Streptococcal proteins of the DUF6429 family are the source of the target here, a domain from Streptococcus sp. that poses a mixed chemical problem for a nanobody. An exposed tryptophan and a few prolines gave it greasy footholds, but these sat among arginines, lysines and acidic residues, beside strand and loop backbone that could also be hydrogen bonded. A binder had to bury the greasy part without stranding the charges around it.

Target sequence: MVKRSAEQAQLDLTLALMYLNRFRERLPKSWGDVKAPYQSWKDYDFDVINQLDEDALIYQSSHRAKYITLTEDGIARAKAILSELEIEDFDF

Starting nanobody: QVQLQESGGGLVQAGGSLRLSCAASGRTALILVMGWFRQAPGKEREFVAAVNKINGTTYNADSVKGRFTISRDNAKNTVSLQMNSLKPEDTAVYYCAANAPDGDDGGTRDYWGQGTQVTVSS

Here is the predicted structure of the unmutated complex.
Amino acid sequence: MVKRSAEQAQLDLTLALMYLNRFRERLPKSWGDVKAPYQSWKDYDFDVINQLDEDALIYQSSHRAKYITLTEDGIARAKAILSELEIEDFDF
Amino acid sequence: QVQLQESGGGLVQAGGSLRLSCAASGRTALILVMGWFRQAPGKEREFVAAVNKINGTTYNADSVKGRFTISRDNAKNTVSLQMNSLKPEDTAVYYCAANAPDGDDGGTRDYWGQGTQVTVSS
Repeated sequence: MVKRSAEQAQLDLTLALMYLNRFRERLPKSWGDVKAPYQSWKDYDFDVINQLDEDALIYQSSHRAKYITLTEDGIARAKAILSELEIEDFDF
Repeated sequence: QVQLQESGGGLVQAGGSLRLSCAASGRTALILVMGWFRQAPGKEREFVAAVNKINGTTYNADSVKGRFTISRDNAKNTVSLQMNSLKPEDTAVYYCAANAPDGDDGGTRDYWGQGTQVTVSS
């Protein structure tokens, strides 16, 4: 078995937590049933957030923003991590 | 800040087709959804179609389902609206719209283009 480094584990587990705690902003009523992309609150290590952003797994609108947006690659990576850990995925 | 520029409007006979295009510029990575609204004379602006910029899911108002198709080109920051089987009732000013964050605290706002006229004659 190949162990991942503590640094890589911190990135992976943080991304997985962002996915598990994801939400969608409610758009104005004029947009009707349109669903916004998934976002997550930015309650994690600043260096981890910046690395996930550099890796295009999340997007942050600014360093001061209280949230991030999950990218398609970020969601796919998070799902792979959940599967590897045998954690049940879910939809809202 | 996000800026939106529409093109492709014009005059067309009933049953005809038009393709509208909207180019986004500025901080386009902020955009969550993009879409089209329209406003006919004497009516309120109404939703036509939208796309989720991240996963590509599309949405259409019931009045245009089966006739209008929204598509995106994220590399060019462009969305298009293919309008087929046009009816006189489709006559309106068509506005490109985007919803994007407006600050650090999770709020968003809508950004609008200047509009392009579509006129469908009998």

Residues are numbered sequentially along each chain. All structures, and all effects on binding, were computed from predicted complexes judged at the interface; none was measured.

In the starting design, framework Phe37 and Phe47, together with Ala50 and Val33, lay against target Trp31 and its surroundings. CDR2 reached target Lys35 and Pro37 through Asn52 and Tyr59, while Ile54 touched target Pro37, Thr69 and Thr71. In CDR3, Asp104 and Asp105 faced target Arg64 and Lys66, and Asp110 hydrogen bonded to target Trp31. Each design below was compared with the best design so far, which at first was this one.

### Design 1: Ala29Leu, Ile54Leu, Asn55Val

Together, the CDR1 mutation Ala29Leu and the CDR2 mutations Ile54Leu and Asn55Val were predicted to weaken binding, so the starting design was kept. Ile54 had touched target Pro37, Thr69 and Thr71; Leu54 kept only Thr69. Leu29 stayed against target Tyr59 and added a backbone hydrogen bond to it, while residue 55 remained at the margin near target Glu72. CDR3 also lost contacts with target Arg64, Lys66 and Tyr67. The reduced nonpolar contact at position 54 may have contributed, but the three changes cannot be separated.

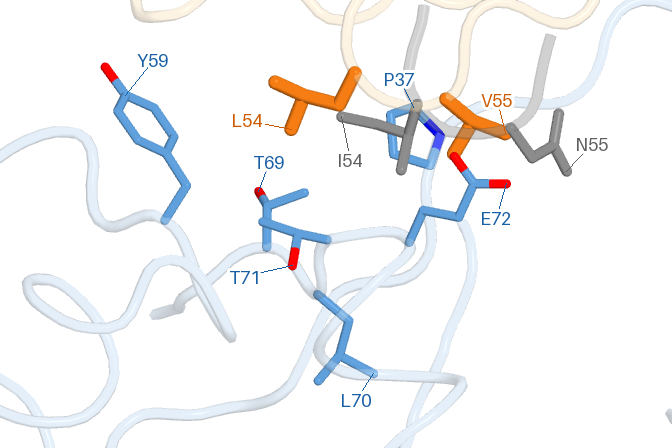
Ile54Leu and Asn55Val in CDR2, with the old side chains in gray, the new ones in orange and target residues, including Pro37, Thr69, Thr71 and Glu72, in blue. These views use one predicted model apiece and draw its polar contacts as dashes; the text goes by what most predictions agree on, which may be fewer bonds.

### Design 2: Asp110Thr

Asp110Thr, near the end of CDR3, left predicted binding about the same, and the starting design was retained. Asp110 had hydrogen bonded to target Trp31 and lain against it, and Thr110 did both. Threonine is also small and polar, which probably explains why it could stand in. The salt bridge between Asp104 and target Arg64 disappeared from the model without a noticeable cost.

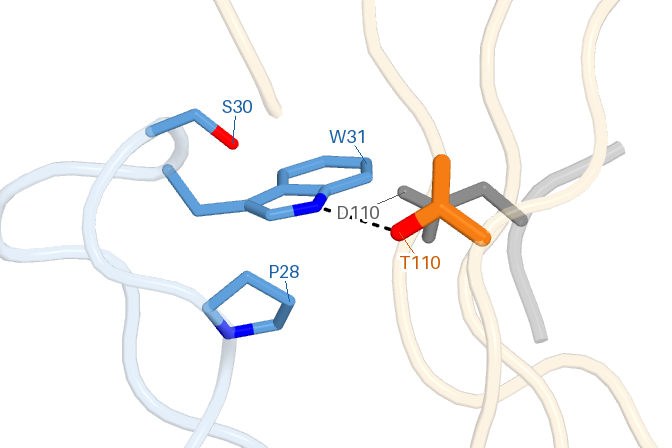
Asp110Thr beside target Trp31, with Pro28 and Ser30 nearby.

### Design 3: Ala29Leu, Leu32Asp, Tyr59Met

With Ala29Leu and Leu32Asp in CDR1 and Tyr59Met in CDR2, predicted binding was far weaker, and the design was set aside. Leu32 had rested on target Pro37, and Tyr59 had covered target Asp33 and Val34 while hydrogen bonding to the backbone of target Lys35. The new complex was not modelled reliably enough to say where the replacements went. Placing a charge where leucine had met proline, and removing the tyrosine hydroxyl, are both plausible sources of harm, but neither was tested alone.

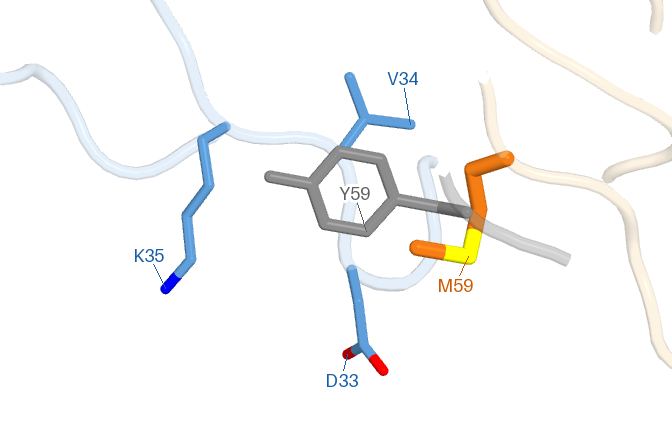
Tyr59Met in CDR2, shown with target Asp33, Val34 and Lys35.

### Design 4: Gly35Ala, Ile54Leu, Ala97Gly

Gly35Ala, Ile54Leu and Ala97Gly were together predicted to weaken binding, and the best design so far did not change. Ala35 gained contact with target Trp31, but Gly97 lost most of the contact that Ala97 had made there, and Ala50 in CDR2 let go of the same tryptophan. Leu54 kept target Pro37 but not Thr69 or Thr71. Less nonpolar contact overall is a reasonable explanation, though no single mutation can be blamed.

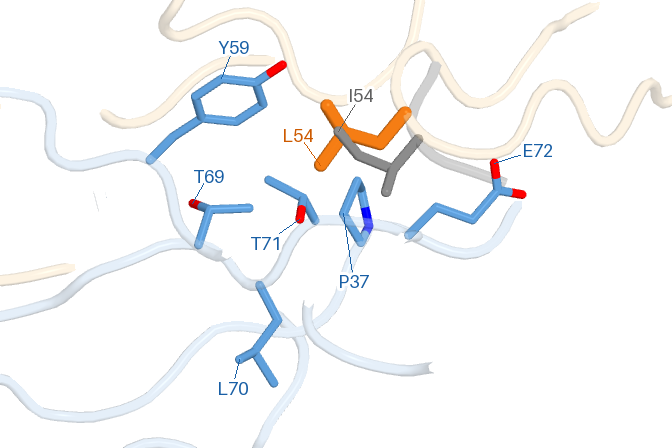
Ile54Leu in CDR2, facing target Pro37, Thr69 and Thr71.

### Design 5: Leu32Ile, Asp105Asn, Gly106Asn

Predicted binding was far weaker when Leu32Ile in CDR1 was combined with Asp105Asn and Gly106Asn in CDR3, so this design was not carried forward. Leu32 had met target Pro37, Asp105 had paired with target Lys66, and Gly106 had sat close to target Glu25 and Tyr67 without firm contact. No dependable arrangement of the new residues emerged. Asparagine is bulkier than glycine and may have crowded the loop at position 106, but the contacts cannot confirm this.

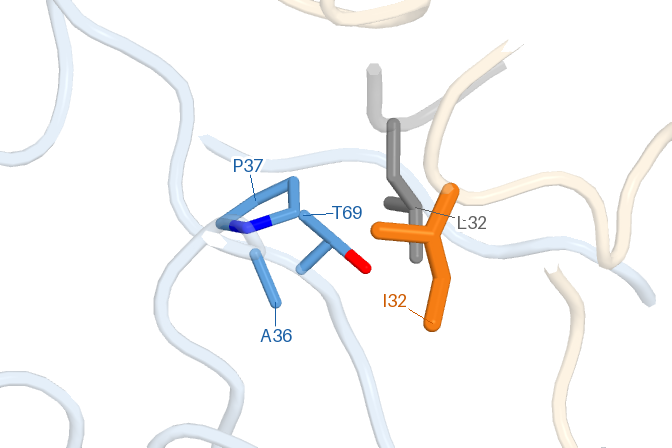
Leu32Ile in CDR1, near target Ala36, Pro37 and Thr69.

### Design 6: Leu30Tyr, Asp104Met, Gly107Glu

Leu30Tyr in CDR1, with Asp104Met and Gly107Glu in CDR3, was predicted to weaken binding, leaving the starting design in place. Tyr30 still lay on target Ser61. Asp104 had bonded to target Ser62, Arg64 and Lys66, whereas Met104 only lay against Arg64. Glu107 found no lasting partner, and Pro101 and Gly103 lost their contacts with target Tyr67. Methionine cannot answer the positive charge of arginine, which may account for part of the loss.

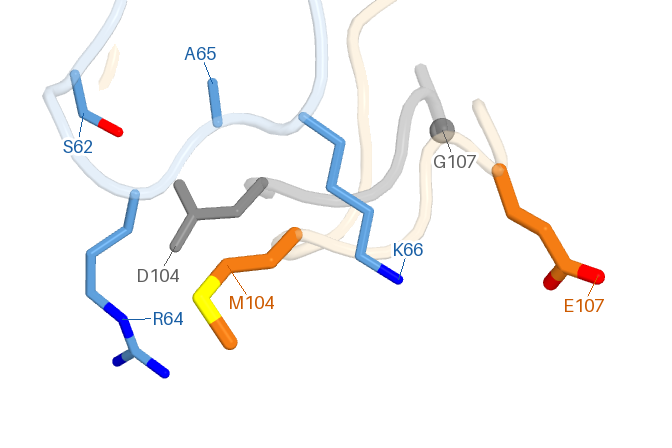
Asp104Met and Gly107Glu in CDR3, with target Ser62, Arg64, Ala65 and Lys66.

### Design 7: Leu32Phe, Asn52Phe, Asp104Ile

The combination of Leu32Phe, Asn52Phe and Asp104Ile was predicted to bind far more weakly, and it was dropped. Asn52 had hydrogen bonded to the backbone of target Lys35 and touched target Pro37; phenylalanine could keep only the second kind of contact. Isoleucine likewise could not replace the charge and hydrogen bonding of Asp104. The model gave no trustworthy placement for any of the three, so the loss of polar groups remains only a likely contributor.

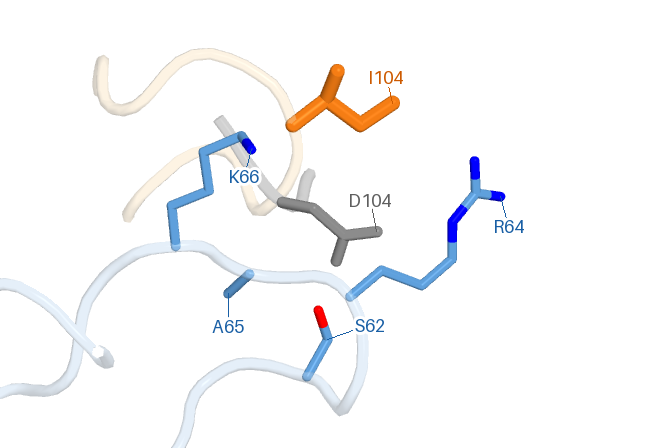
Asp104Ile in CDR3, opposite target Ser62, Arg64, Ala65 and Lys66.

### Design 8: Gly35Arg, Gly106Thr, Asp110Asn

Gly35Arg, Gly106Thr and Asp110Asn together made predicted binding far weaker, and the starting design remained the reference. Gly35 had sat close to target Trp31, Gly106 near target Glu25 and Tyr67, and Asp110 had hydrogen bonded to Trp31. The altered interface could not be placed with confidence. Arginine is very large for a site that had held glycine, so crowding near the tryptophan is a fair suspicion, though not an isolated cause.

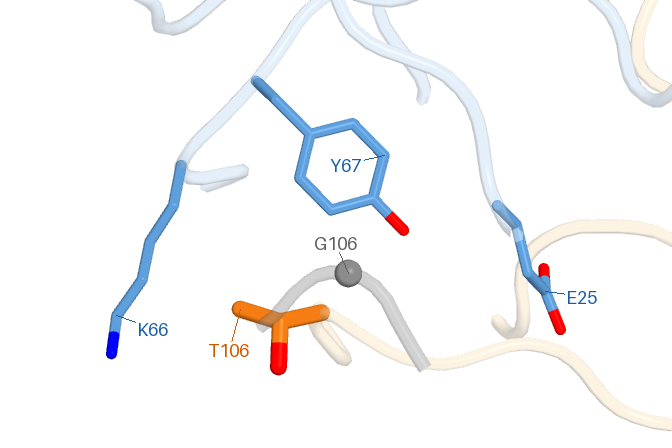
Gly106Thr in CDR3, near target Glu25, Lys66 and Tyr67.

### Design 9: Asp105Asn

On its own, Asp105Asn in CDR3 left predicted binding essentially unchanged, and Asp105 was retained. The aspartate had formed a salt bridge with target Lys66; the asparagine hydrogen bonded to the same lysine and still lay against it. The polar contact therefore seemed to matter about as much as the full charge.

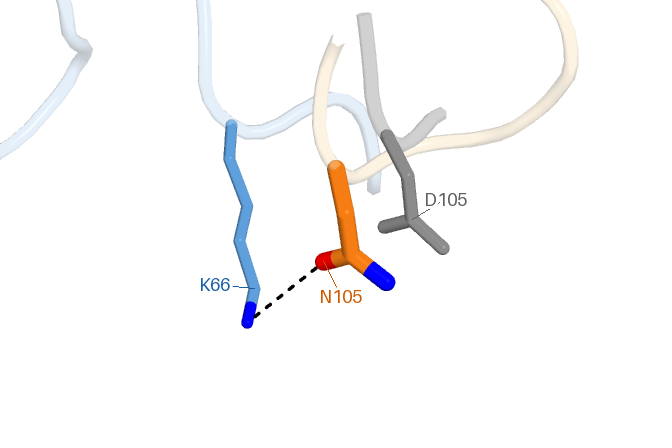
Asp105Asn opposite target Lys66.

### Design 10: Gly106Ser

Gly106Ser, another single mutation in CDR3, made no clear difference to predicted binding and was not adopted. Where Gly106 had only approached target Tyr67, Ser106 touched both Tyr67 and Trp41. In exchange, the Gly103 backbone hydrogen bond to Tyr67 and the Asp105 contact with target Lys66 were lost. The gains and losses may have offset each other.

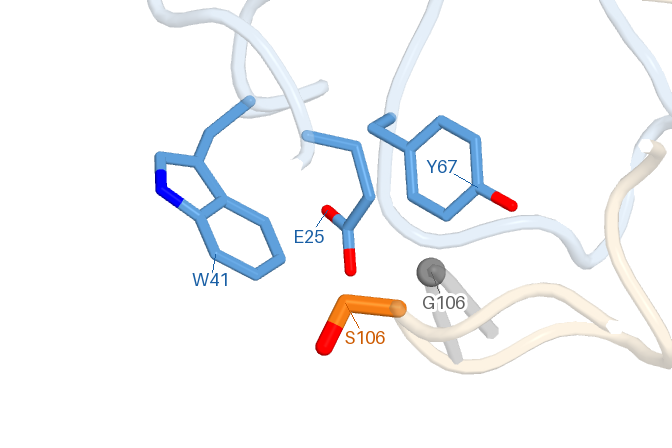
Gly106Ser in CDR3, with target Glu25, Trp41 and Tyr67.

### Design 11: Asn52Tyr, Tyr59Phe, Gly103Glu

Asn52Tyr and Tyr59Phe in CDR2, joined by Gly103Glu in CDR3, gave far weaker predicted binding, and the design was rejected. Asn52 and Tyr59 had both hydrogen bonded to the backbone of target Lys35, and the Gly103 backbone had bonded to target Tyr67. Phenylalanine has no hydroxyl to replace the one on Tyr59. The modelled interface was too uncertain to show whether this, the bulk at position 52 or the new charge mattered most.

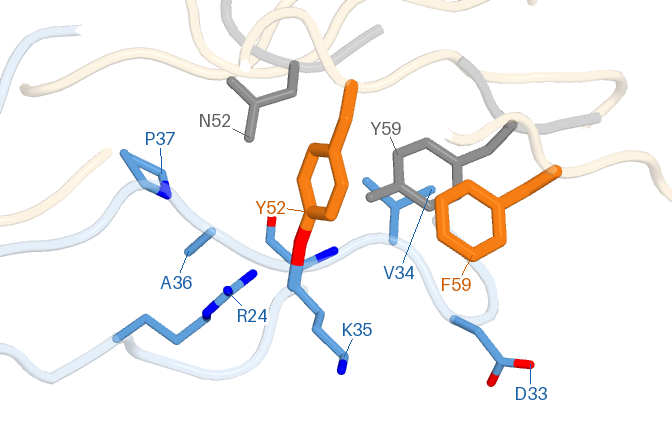
Asn52Tyr and Tyr59Phe in CDR2, around target Val34, Lys35 and Pro37.

### Design 12: Leu32Ser

Alone, Leu32Ser in CDR1 was predicted to weaken binding, and Leu32 was kept. Ser32 still reached target Pro37, and Ala29 gained a backbone hydrogen bond to target Tyr59. However, Asn52 lost its bond to the Lys35 backbone, and two CDR3 contacts, with target Tyr67 and Lys66, also went. Serine is smaller and more polar than leucine, so it probably gave proline a poorer nonpolar partner.

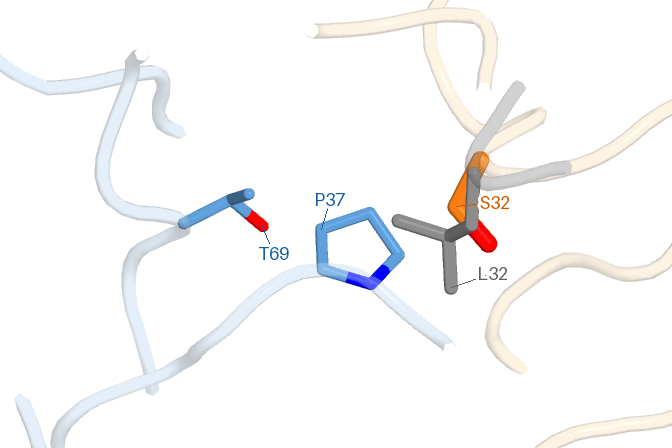
Leu32Ser in CDR1, near target Pro37 and Thr69.

### Design 13: Asn52Gln

Asn52Gln in CDR2 was predicted to strengthen binding, and it became the best design so far. Gln52 made the same contacts as Asn52, a hydrogen bond to the backbone of target Lys35 and packing against Pro37. Nearby, Asn55 gained a hydrogen bond to the backbone of target Leu70 and contact with Thr71, while Ile54 released Pro37. Glutamine keeps the amide on a longer side chain, which may have suited this spot better, although the direct contacts alone do not explain the gain.

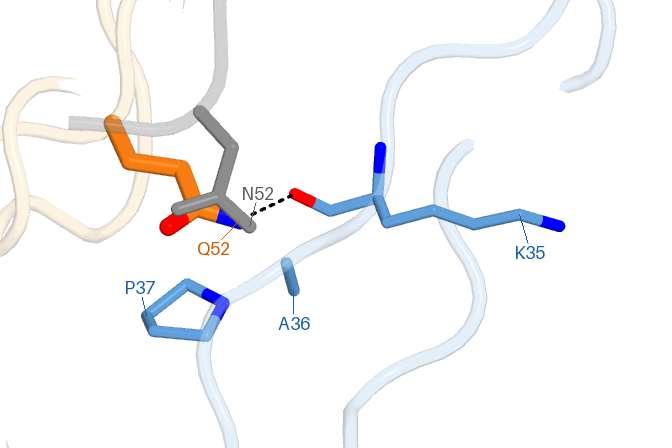
Asn52Gln in CDR2, with target Lys35, Ala36 and Pro37.

### Design 14: Ala29Gly, Pro101Arg, Asp104Trp

Added to Gln52, the mutations Ala29Gly, Pro101Arg and Asp104Trp gave stronger predicted binding, and all three were carried forward. Pro101 had made no lasting contact in the previous best; Arg101 formed a salt bridge with target Glu25, hydrogen bonded to Gln39 and lay against Tyr67. Trp104 covered target Arg64 and Ala65 but gave up the backbone hydrogen bond to Lys66. Gly29 touched the target less than Ala29 had. The opposite charges of Arg101 and Glu25 offer a likely reason for the gain, but the mutations were not tested apart.

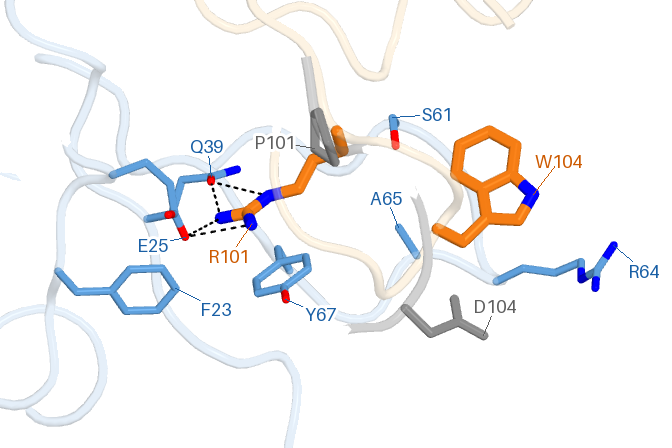
Pro101Arg and Asp104Trp in CDR3, with target Glu25, Gln39, Arg64, Ala65 and Tyr67.

### Design 15: Gly29Ser, Asn55Ser, Arg101Pro

Gly29Ser, Asn55Ser and the reversal Arg101Pro together made predicted binding far weaker, so the previous design stood. Asn55 had hydrogen bonded to the backbone of target Leu70 and Glu72, and Ser55 made only marginal contact. Pro101 lost the salt bridge to target Glu25 and the bond to Gln39. New contacts from Ser29, Ile54 and Tyr59 did not compensate. Losing a charge pair and an amide's hydrogen bonds fits the result, without showing which loss counted more.

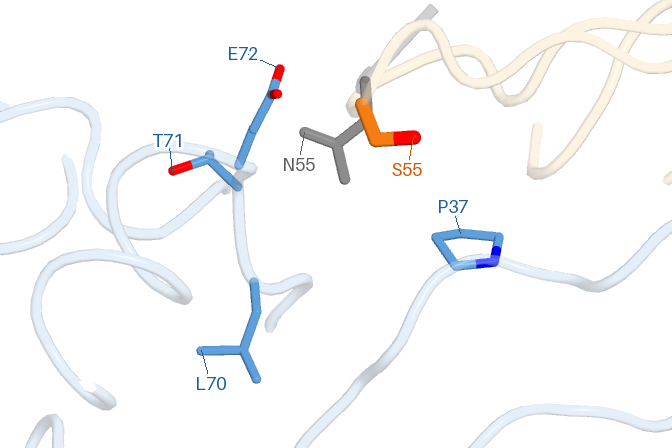
Asn55Ser in CDR2, near target Leu70, Thr71 and Glu72.

### Design 16: Lys53Arg, Asn99Tyr, Trp104Asp

Lys53Arg in CDR2, with Asn99Tyr and Trp104Asp in CDR3, was predicted to strengthen binding, and the trio joined the best design so far. Arg53 hydrogen bonded to target Tyr59, which Lys53 had not held. Tyr99 kept target Leu27 and Trp31, added Glu25 and Pro28, and hydrogen bonded to the backbone of Arg26. Asp104 still lay on target Arg64 and Ala65 and recovered the backbone hydrogen bond to Lys66. A broad aromatic ring with a hydroxyl seems well suited to this mixed patch, though the credit may be shared.

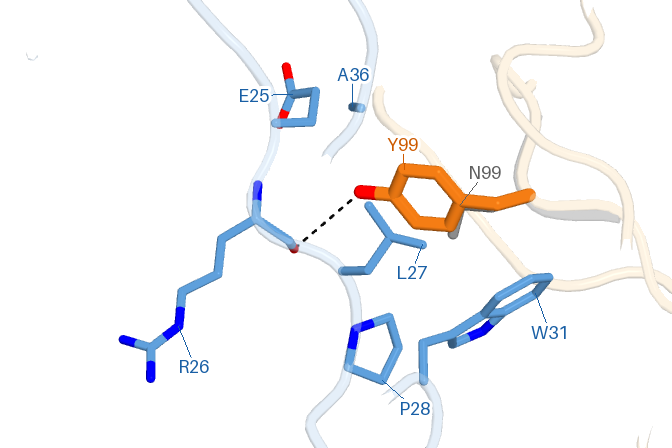
Asn99Tyr in CDR3, among target Glu25, Arg26, Leu27, Pro28 and Trp31.

### Design 17: Asn55Phe, Ala98Gly, Arg101Leu

Asn55Phe, Ala98Gly and Arg101Leu left predicted binding far weaker, and none was kept. Phe55 still lay against target Thr71 and Glu72 but lost the hydrogen bonds to the backbone of Leu70 and Glu72. Leu101 held on to target Tyr67 while giving up Glu25 and Gln39. Both large side chains preserved contact but not polar bonding, which probably hurt; their separate effects remain unknown.

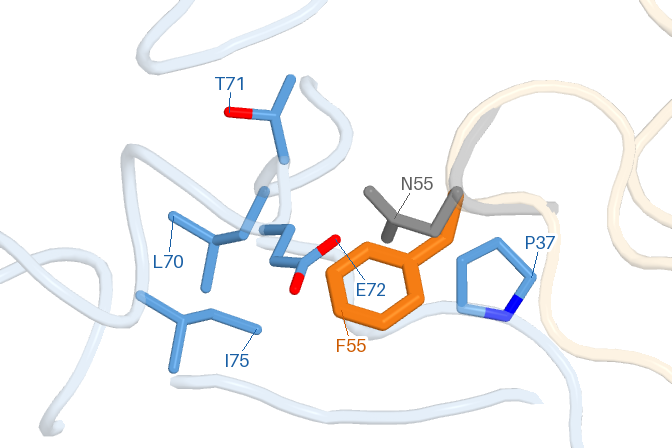
Asn55Phe in CDR2, with target Leu70, Thr71 and Glu72.

### Design 18: Met34Tyr, Gly103Asp, Thr108Val

Met34Tyr, Gly103Asp and Thr108Val together produced about the same predicted binding, and the best design so far was unchanged. Tyr34, like Met34, only approached target Trp31; Asp103 found no steady partner; and Val108 lay against target Glu25 as Thr108 had. Val33 lost target Val34, and Gly106 lost its backbone bond to Tyr67. With direct contacts so little altered, the flat result was unsurprising.

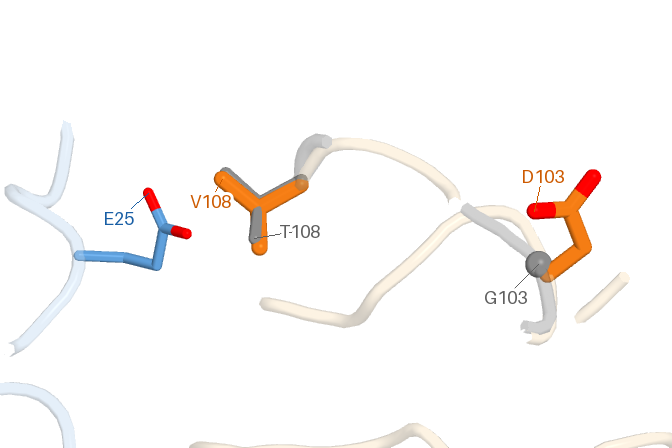
Thr108Val and Gly103Asp in CDR3, near target Glu25.

The overall best was therefore the design carrying Ala29Gly, Asn52Gln, Lys53Arg, Asn99Tyr and Pro101Arg, with Asp104 as at the start. Its predicted binding was far stronger than that of the starting nanobody.

Final nanobody: QVQLQESGGGLVQAGGSLRLSCAASGRTGLILVMGWFRQAPGKEREFVAAVQRINGTTYNADSVKGRFTISRDNAKNTVSLQMNSLKPEDTAVYYCAAYARDGDDGGTRDYWGQGTQVTVSS

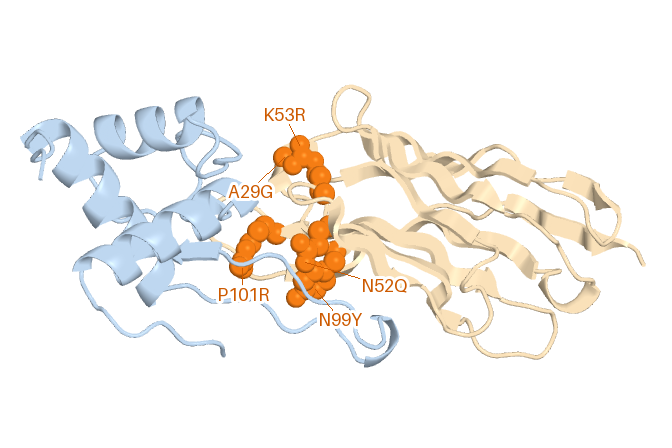
The whole final complex, with the target in pale blue, the binder in pale orange and the side chains that differ from the start as orange spheres.

### What this target wants from a binder

The predictions favored a nonpolar center with polar contacts around it. Around target Trp31 and Val34, the final design used Phe37, Phe47, Val33 and Ala50, with Tyr99 extending the cover toward Leu27 and Pro28. Position 32 favored leucine against target Pro37: serine alone was worse, and the other replacements appeared only in losing combinations.

At position 52, an amide served the Lys35 backbone, with glutamine preferred to asparagine. Asn55 did similar work at Leu70 and Glu72, and designs that replaced it lost, always alongside other changes. Arg101 suited target Glu25 and Gln39; both designs that removed it were far weaker, though Asn55 changed in each. Asp104 suited the basic stretch at Arg64 and Lys66, but tryptophan also appeared there in an improved design, so aspartate was not strictly required.

Some positions were forgiving: Asp105Asn, Gly106Ser and Asp110Thr each changed little alone. The predictions advised against giving up polar groups that bond to the target's backbone or charged residues merely to add greasy bulk. They also urged caution with large or charged replacements for the glycines at 35, 103 and 106, though the evidence there came only from combined mutations, and Gly103Asp was tolerated in one of them.